Changing a nanobody against an archaeal CoA-binding protein

Target, a CoA-binding protein from Archaea: MRIAIIGASKNREKFSNKAVRAYKENHHVVFPVNPNEREIEGLACYNSVFEIPLDIDAASIYLPPALGIKVADDIIKKKIKKVYLNPGSESDEIIRKLKKKRIQVLQECSIKAIGIDPEKYK

Starting nanobody, numbered sequentially along the chain: QVQLQESGGGLVQPGGSLRLSCAASGFTSSIGVMRWYRQAPGEEREFVAFILVESGYSNYADSVKGRFTISRDNGKNTLYLQMNSLKPEDTAVYFCVAIDYENLPSWGQGTQVTVSS

A model of the two together, with the target as the first chain:
């Protein structure tokens, strides 16, 4: 599937970097999103999900709630129908906003969601 | 693979204009996004502008909005950057980037732009 990793990091110790590597290695097309980065793990990095030129099947959010709210509008405009809220990114406000638009919200680790142990990644 | 060759750089006075070109060859039908980056001596590469190949939607870094225009020639797989009202701060090597539908980037070699009196 095509997945956006929002709040992706080039720091390999961060879960958002492990998510990029895990999805890439498991045959998904990965779109890292971080306005401060050009590339992450050999992939082009985007300022927002709206700038991605393809339809996106899922978004995985690695942002604190205050920042996650700001990207919810972009997710809705991009017509993304499935969102993972990783630990630390959850808020009632983002959940209600996405669910009002009939977007599936999964409050779980997106790496574990594809059957991968995040601790495999260093 | 996509191969990129930039041209059109040079020396120009402040307030002047340059038009950069980036010729794309190889597997160009796989390109979804094209971008310009720049790198000043001792600095990291800085985003300048992008264009979506299919829609033509484009956007710019704040530092160049209103002065730079990104465009593309559909028939020749050539990306352009029209740079007007050039400032000394625009001095850099300018790089073209093509991003395919698997989200893999290909970089050009760069072209030098120098803005100096």

Every structure and outcome here is a computed prediction, untested by experiment.

1. With the starting nanobody as the baseline, do L104I and P105L strengthen, weaken or preserve binding? They weaken it greatly, by this estimate. In the baseline, these CDR3 residues both rest against target L43, and P105 also meets target E39. The variant has no reliable pose, so its contacts cannot be read. Proline restricts the backbone, and losing it may loosen the loop, but either change could be responsible.

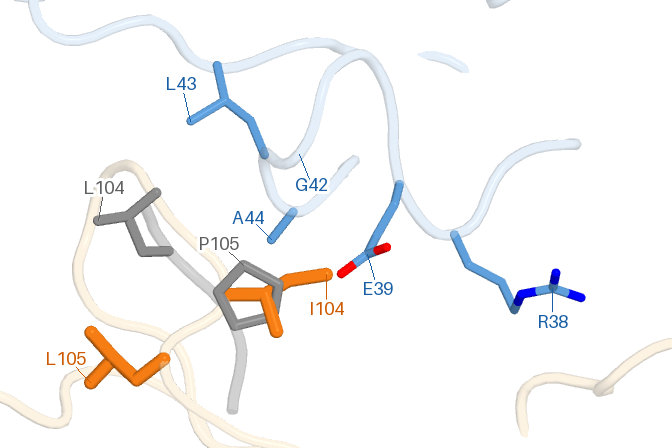
L104I and P105L laid onto the baseline pose near target E39 and L43, with old side chains gray, new ones orange and target residues blue. Throughout, dashed lines are the polar contacts of just the one model drawn; the text follows the consensus of the predictions, so the two can differ.

2. A quick check on I99V with N103Y: gain, loss or wash? A large predicted loss. In CDR3, I99 touches target A44, while N103 hydrogen-bonds to target Y46 and the backbone of V30 and A44, and lies against F31. The variant cannot be placed with confidence. A bulky tyrosine probably cannot reproduce the small amide's bonds, though the shorter valine may also cost something.

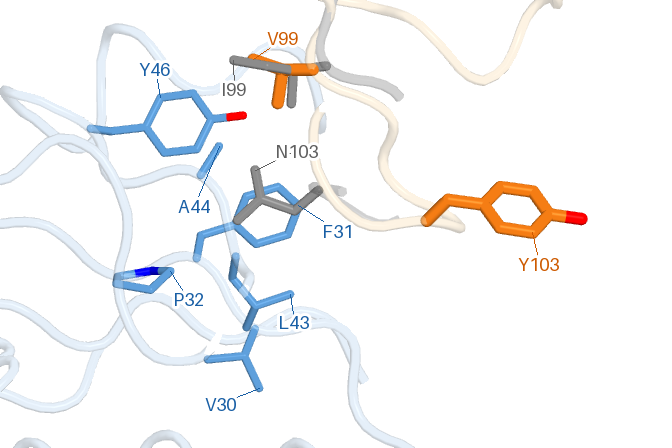
I99V and N103Y laid onto the baseline pose near target V30, F31, A44 and Y46.

3. Would R35F and N103L be worth keeping? Not especially; predicted binding barely changes, and the baseline stays. R35 in CDR1 only grazes target R38, C45 and Y46, whereas F35 sits against target R2, V29 and L54 in a different pose. L103 gives up the asparagine's hydrogen bonds and just brushes target A44. New hydrophobic contact may offset that loss, so this round does not show that N103 is dispensable in the original pose.

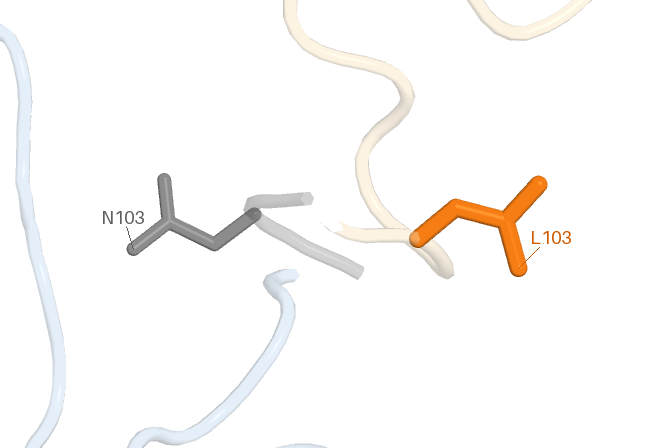
N103L, with the old binder laid onto the new pose and no target residue close enough to draw.

4. What is the best estimate for L104R with P105N: stronger, weaker or unchanged binding? Weaker, by this estimate. Two nonpolar CDR3 residues that cover target L43 become charged and polar, and no dependable pose emerges. Poorer cover for that leucine and a more flexible loop are both plausible causes.

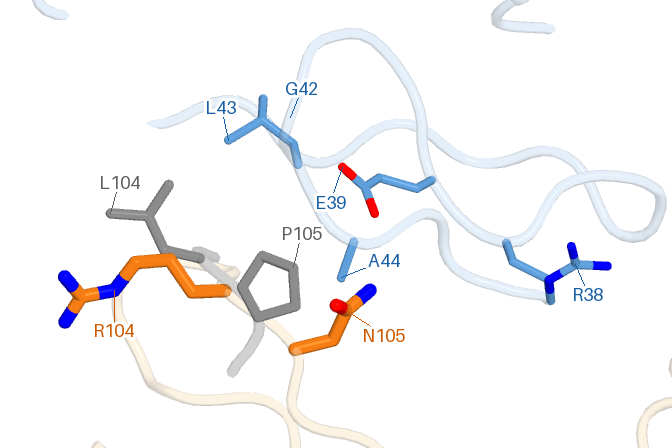
L104R and P105N near target E39, G42 and L43.

5. Are Y101F and P105N a gain, a loss or a wash? A predicted loss. Y101 in CDR3 leans on target L54, and phenylalanine keeps its ring while dropping the hydroxyl. The variant's placement is uncertain. Because this round and the last share P105N, suspicion falls on removing the proline from target E39 and L43, although neither round isolates it.

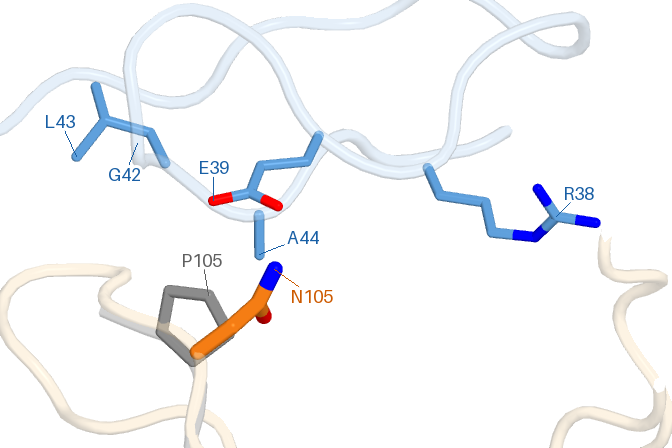
P105N near target E39, L43 and A44.

6. If V33L and N103T were adopted, would they be worth keeping? No, predicted binding declines sharply. V33 in CDR1 contacts target P53, where leucine may be too long. Threonine is polar but shorter than asparagine and branched near the backbone, so it may miss the bonds to target V30, A44 and Y46. Without a trustworthy pose, both explanations remain guesses.

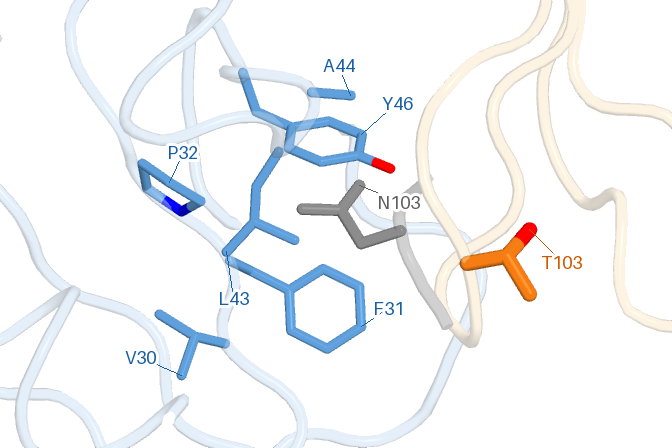
N103T laid onto the baseline pose near target V30, A44 and Y46.

7. Do G32V and R35W strengthen, weaken or preserve binding? They strengthen it greatly in the prediction, and both enter the baseline. In CDR1, G32 has no steady contact, while V32 just reaches target L54. W35 lies against target Y46, which the arginine only skimmed. The pose shifts: binder V33 gains target L54, and framework R45 bonds to the backbone of target E37 and C45. Binder Y37, I99 and Y101 lose their packing on target R38, A44 and L54, respectively. Added nonpolar surface may favor this seating, but the credit cannot be divided here.

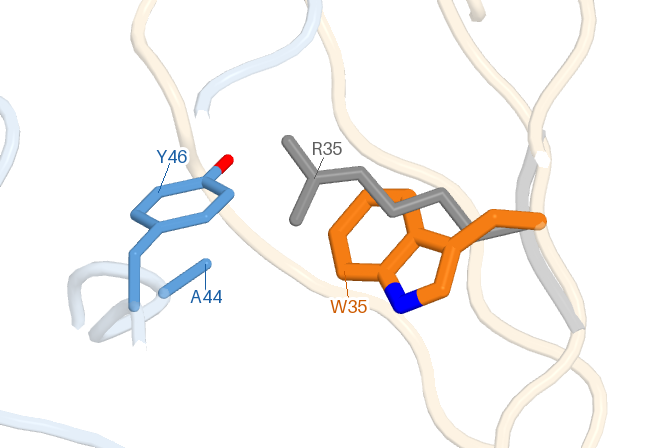
R35W beside target A44 and Y46, with the old binder laid onto the new pose.

8. V33A with L104Q: gain, loss or wash? A predicted wash, so neither is carried forward. The smaller A33 keeps target P53 but loses L54, and Q104, like the leucine, only skirts target G42 and L43. As the pose shifts, binder V32 gains target P53, and binder W35 and Y37 gain target R38. These contacts may balance the loss of R45's new bonds and of binder F50's contact with target P53.

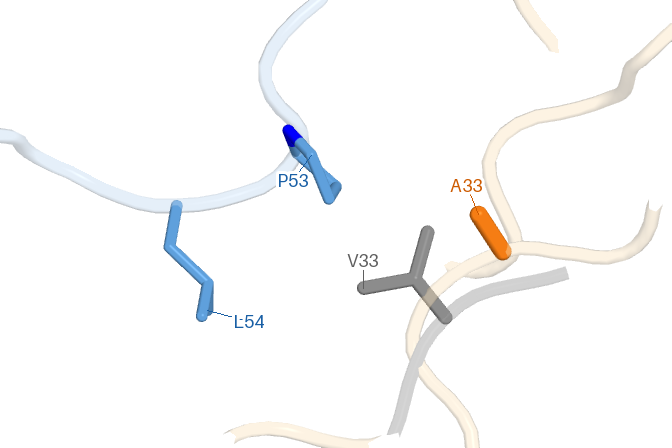
V33A beside target P53 and L54.

9. Would F50I and L104F earn a place in the binder? No, predicted binding declines. In CDR2, I50 still touches target P53, and in CDR3, F104 presses on target K24 and L43 where leucine made little contact. Binder R45 loses its bond to the target E37 backbone. That loss, or isoleucine standing in poorly for a flat ring, may outweigh the extra contact.

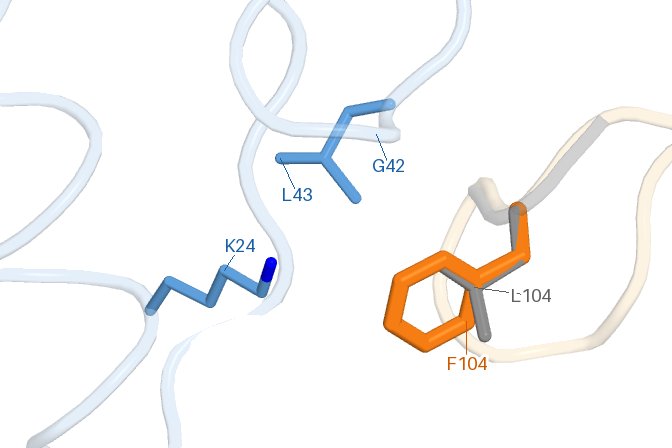
L104F beside target K24, G42 and L43.

10. Is binding strengthened, weakened or preserved by F50N with I99F? Much weakened, by this estimate. The small, polar N50 lets go of target P53, while F99 settles against target L43 and A44, where isoleucine had only a light hold on A44, Y46 and L54. The pose moves, taking binder V33 off target P53 and L54 and binder W35 off target Y46. New contacts with target P53 and R38 elsewhere apparently fail to compensate. Both replacements of binder F50 accompany declines, which suggests that its ring is useful.

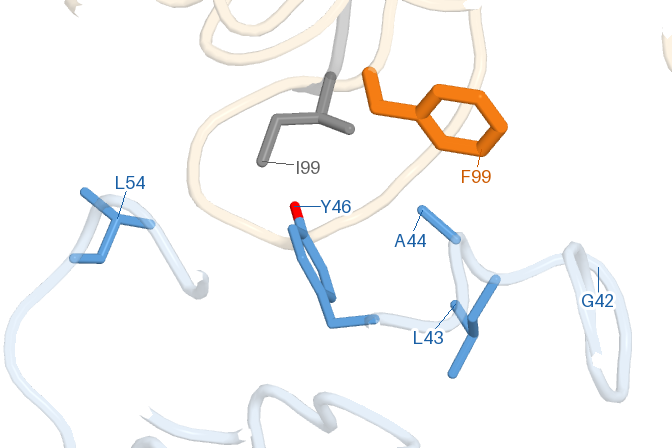
I99F among target L43, A44, Y46 and L54.

11. A quick check on Y101L with P105E: gain, loss or wash? A large predicted loss, with no reliable pose. Binder Y101 now only brushes target V29, whereas P105 fits against target E39, L43 and A44. The proline change is the likelier cause, since glutamate would remove a rigid ring and bring negative charge near target E39.

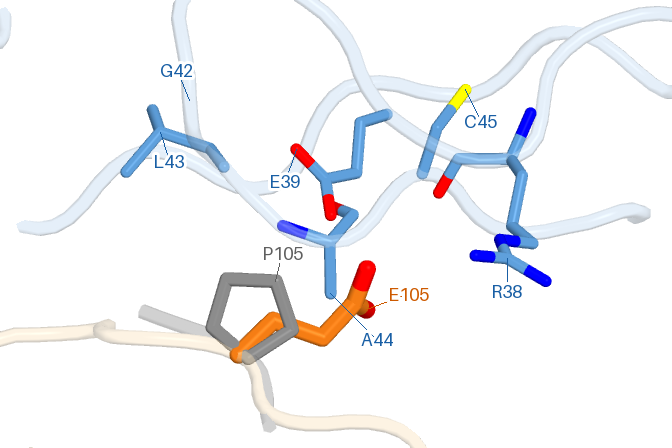
P105E laid onto the baseline pose near target E39, L43 and A44.

12. Would L52W and L104Q be worth adopting? Yes, predicted binding improves, and both join the baseline. L52 in CDR2 scarcely reaches target P53 and L54. The larger W52 spreads over target E51, I52 and P53 and hydrogen-bonds to the E51 backbone. The pose shifts, seating binder V32 on target P53 and L54 and W35 on target R38, while binder V33 loses target L54 and R45 loses its bonds to target E37 and C45. Q104 stays marginal near target L43 and was part of the wash in round 8, so tryptophan probably supplies the gain.

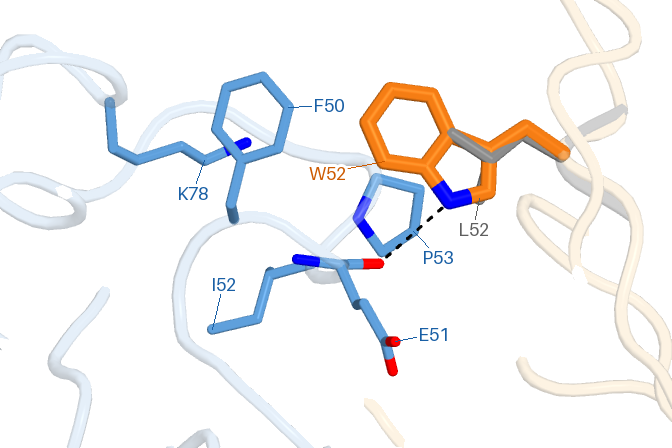
L52W beside target E51, I52 and P53, with the old binder laid onto the new pose.

13. Does Y101M strengthen, weaken or preserve binding? It preserves it, by this estimate, and the baseline keeps tyrosine. Both side chains make only glancing contact with target V29 and L54, and methionine also grazes target R2. In this pose, the CDR3 position seems too peripheral for its aromatic ring to matter.

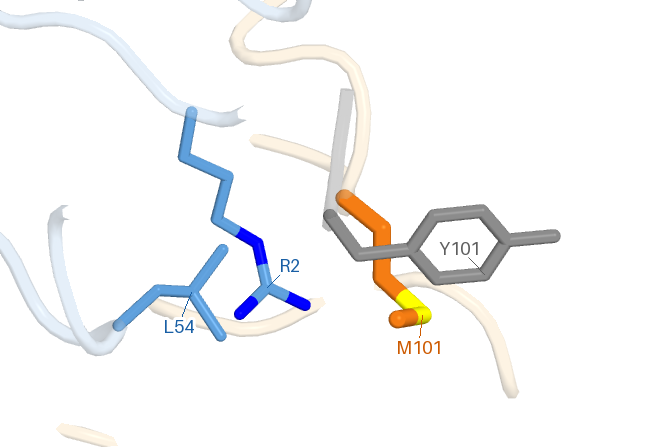
Y101M near target R2 and L54.

14. Is W35R a gain, a loss or a wash? A predicted gain, and the original arginine returns to the baseline. W35 lies against target R38, A44 and Y46, whereas R35 hydrogen-bonds to the target C45 backbone. Binder P105 regains target E39, framework W107 bonds to that glutamate, and binder R45 replaces F47 against target R38. The slender, flexible donor may let these neighbors seat better. This suggests that G32V drove the gain in round 7, or that the preference at position 35 changed as the pose moved.

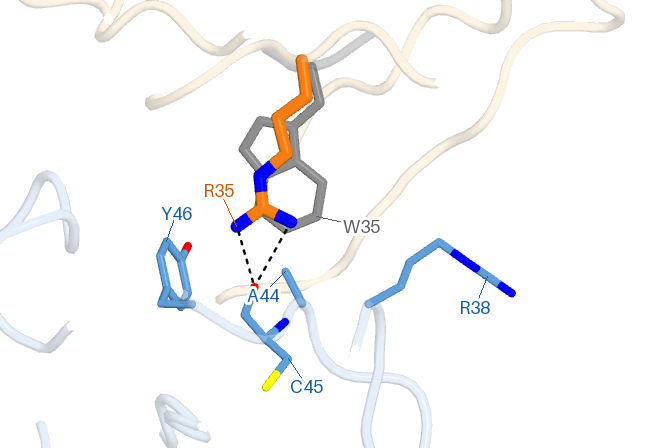
W35R among target R38, A44, C45 and Y46.

15. If F50M and P105Q were adopted, would they help? No, predicted binding falls steeply. Binder F50 now rests on target E51, which methionine hardly reaches. Q105 meets target A44 in place of the proline's E39 and L43. Binder W107 loses its bond to target E39, and V32 loses target L54. Both changes trade a ring for a flexible chain, and either could unsettle the fit.

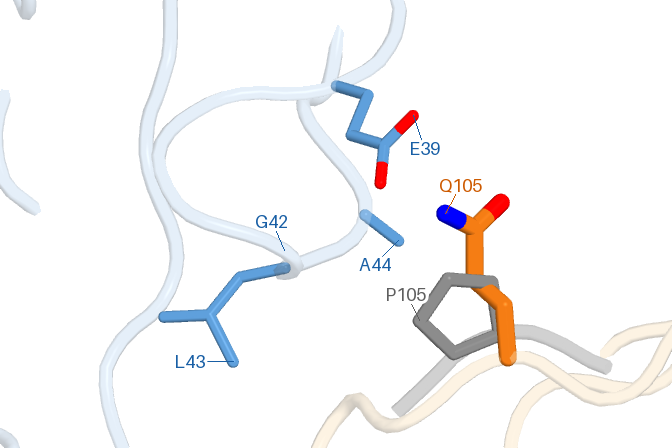
P105Q near target E39, L43 and A44.

16. Do V32P and E102Y leave binding stronger, weaker or the same? Far weaker, by this estimate. V32 covers target P53 and L54, but proline only grazes P53 and may distort CDR1. In CDR3, Y102 makes firmer contact with target V29 than glutamate did. Binder R35 gains a bond to the target R38 backbone but comes close to its positive charge, while binder P105 and W107 lose their hold on target E39. Repulsion and lost contacts probably outweigh the additions.

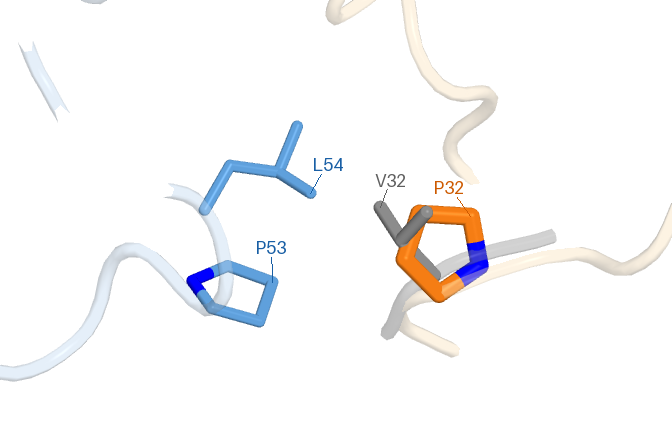
V32P beside target P53 and L54.

17. W52H: gain, loss or wash? A predicted loss, so tryptophan stays. Histidine keeps the bond to the target E51 backbone and the contacts with E51 and P53, but no longer covers I52. Binder V32, R45 and P105 also slip off target L54, R38 and E39, respectively. Since the hydrogen bond survives, the breadth of the tryptophan ring appears to matter in its own right.

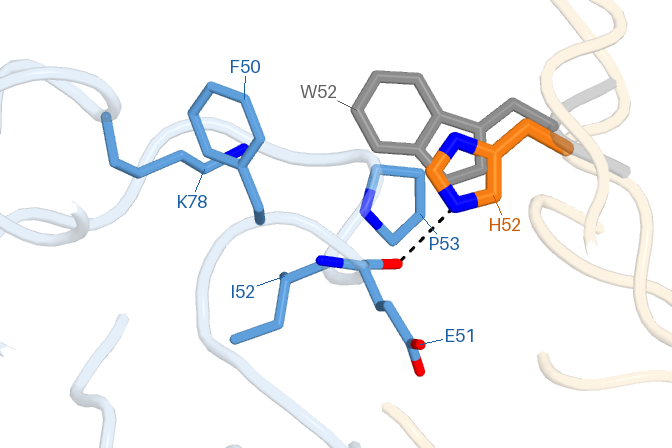
W52H beside target E51, I52 and P53.

The best design overall is the baseline from round 14, which carries G32V, L52W and L104Q and is predicted to bind far better than the start: QVQLQESGGGLVQPGGSLRLSCAASGFTSSIVVMRWYRQAPGEEREFVAFIWVESGYSNYADSVKGRFTISRDNGKNTLYLQMNSLKPEDTAVYFCVAIDYENQPSWGQGTQVTVSS

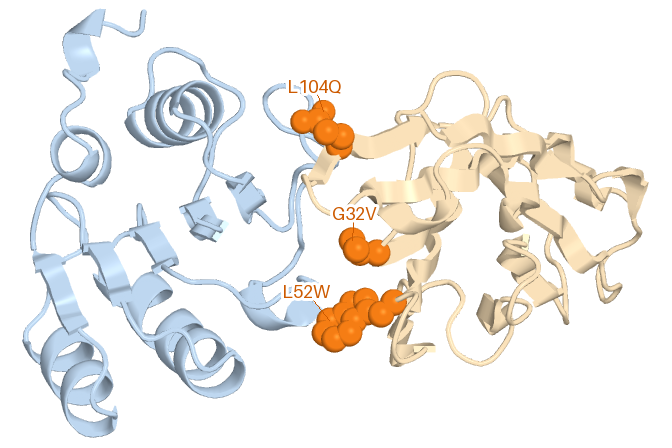
The whole final complex, with the target pale blue, the binder pale orange and the side chains changed by G32V, L52W and L104Q as orange spheres.

Around target E51 to L54, the predictions favor nonpolar cover from the binder: valines at 32 and 33, phenylalanine at 50 and a broad, hydrogen-bonding tryptophan at 52. Along the target backbone at V30, A44 and C45, they favor polar partners, namely asparagine at binder 103 and arginine at 35, with I99 against target A44. Near target R38, E39 and L43, they favor keeping binder P105 and the framework residues Y37, R45 and W107. Binder positions 101 and 104 look more tolerant, accepting methionine and glutamine, respectively.

The predictions argue against shrinking W52 to histidine or placing tryptophan at 35 in the final setting, the two preferences shown by single changes. They also discourage replacing binder F50, N103 or P105, or putting proline at 32, although that evidence comes from paired changes.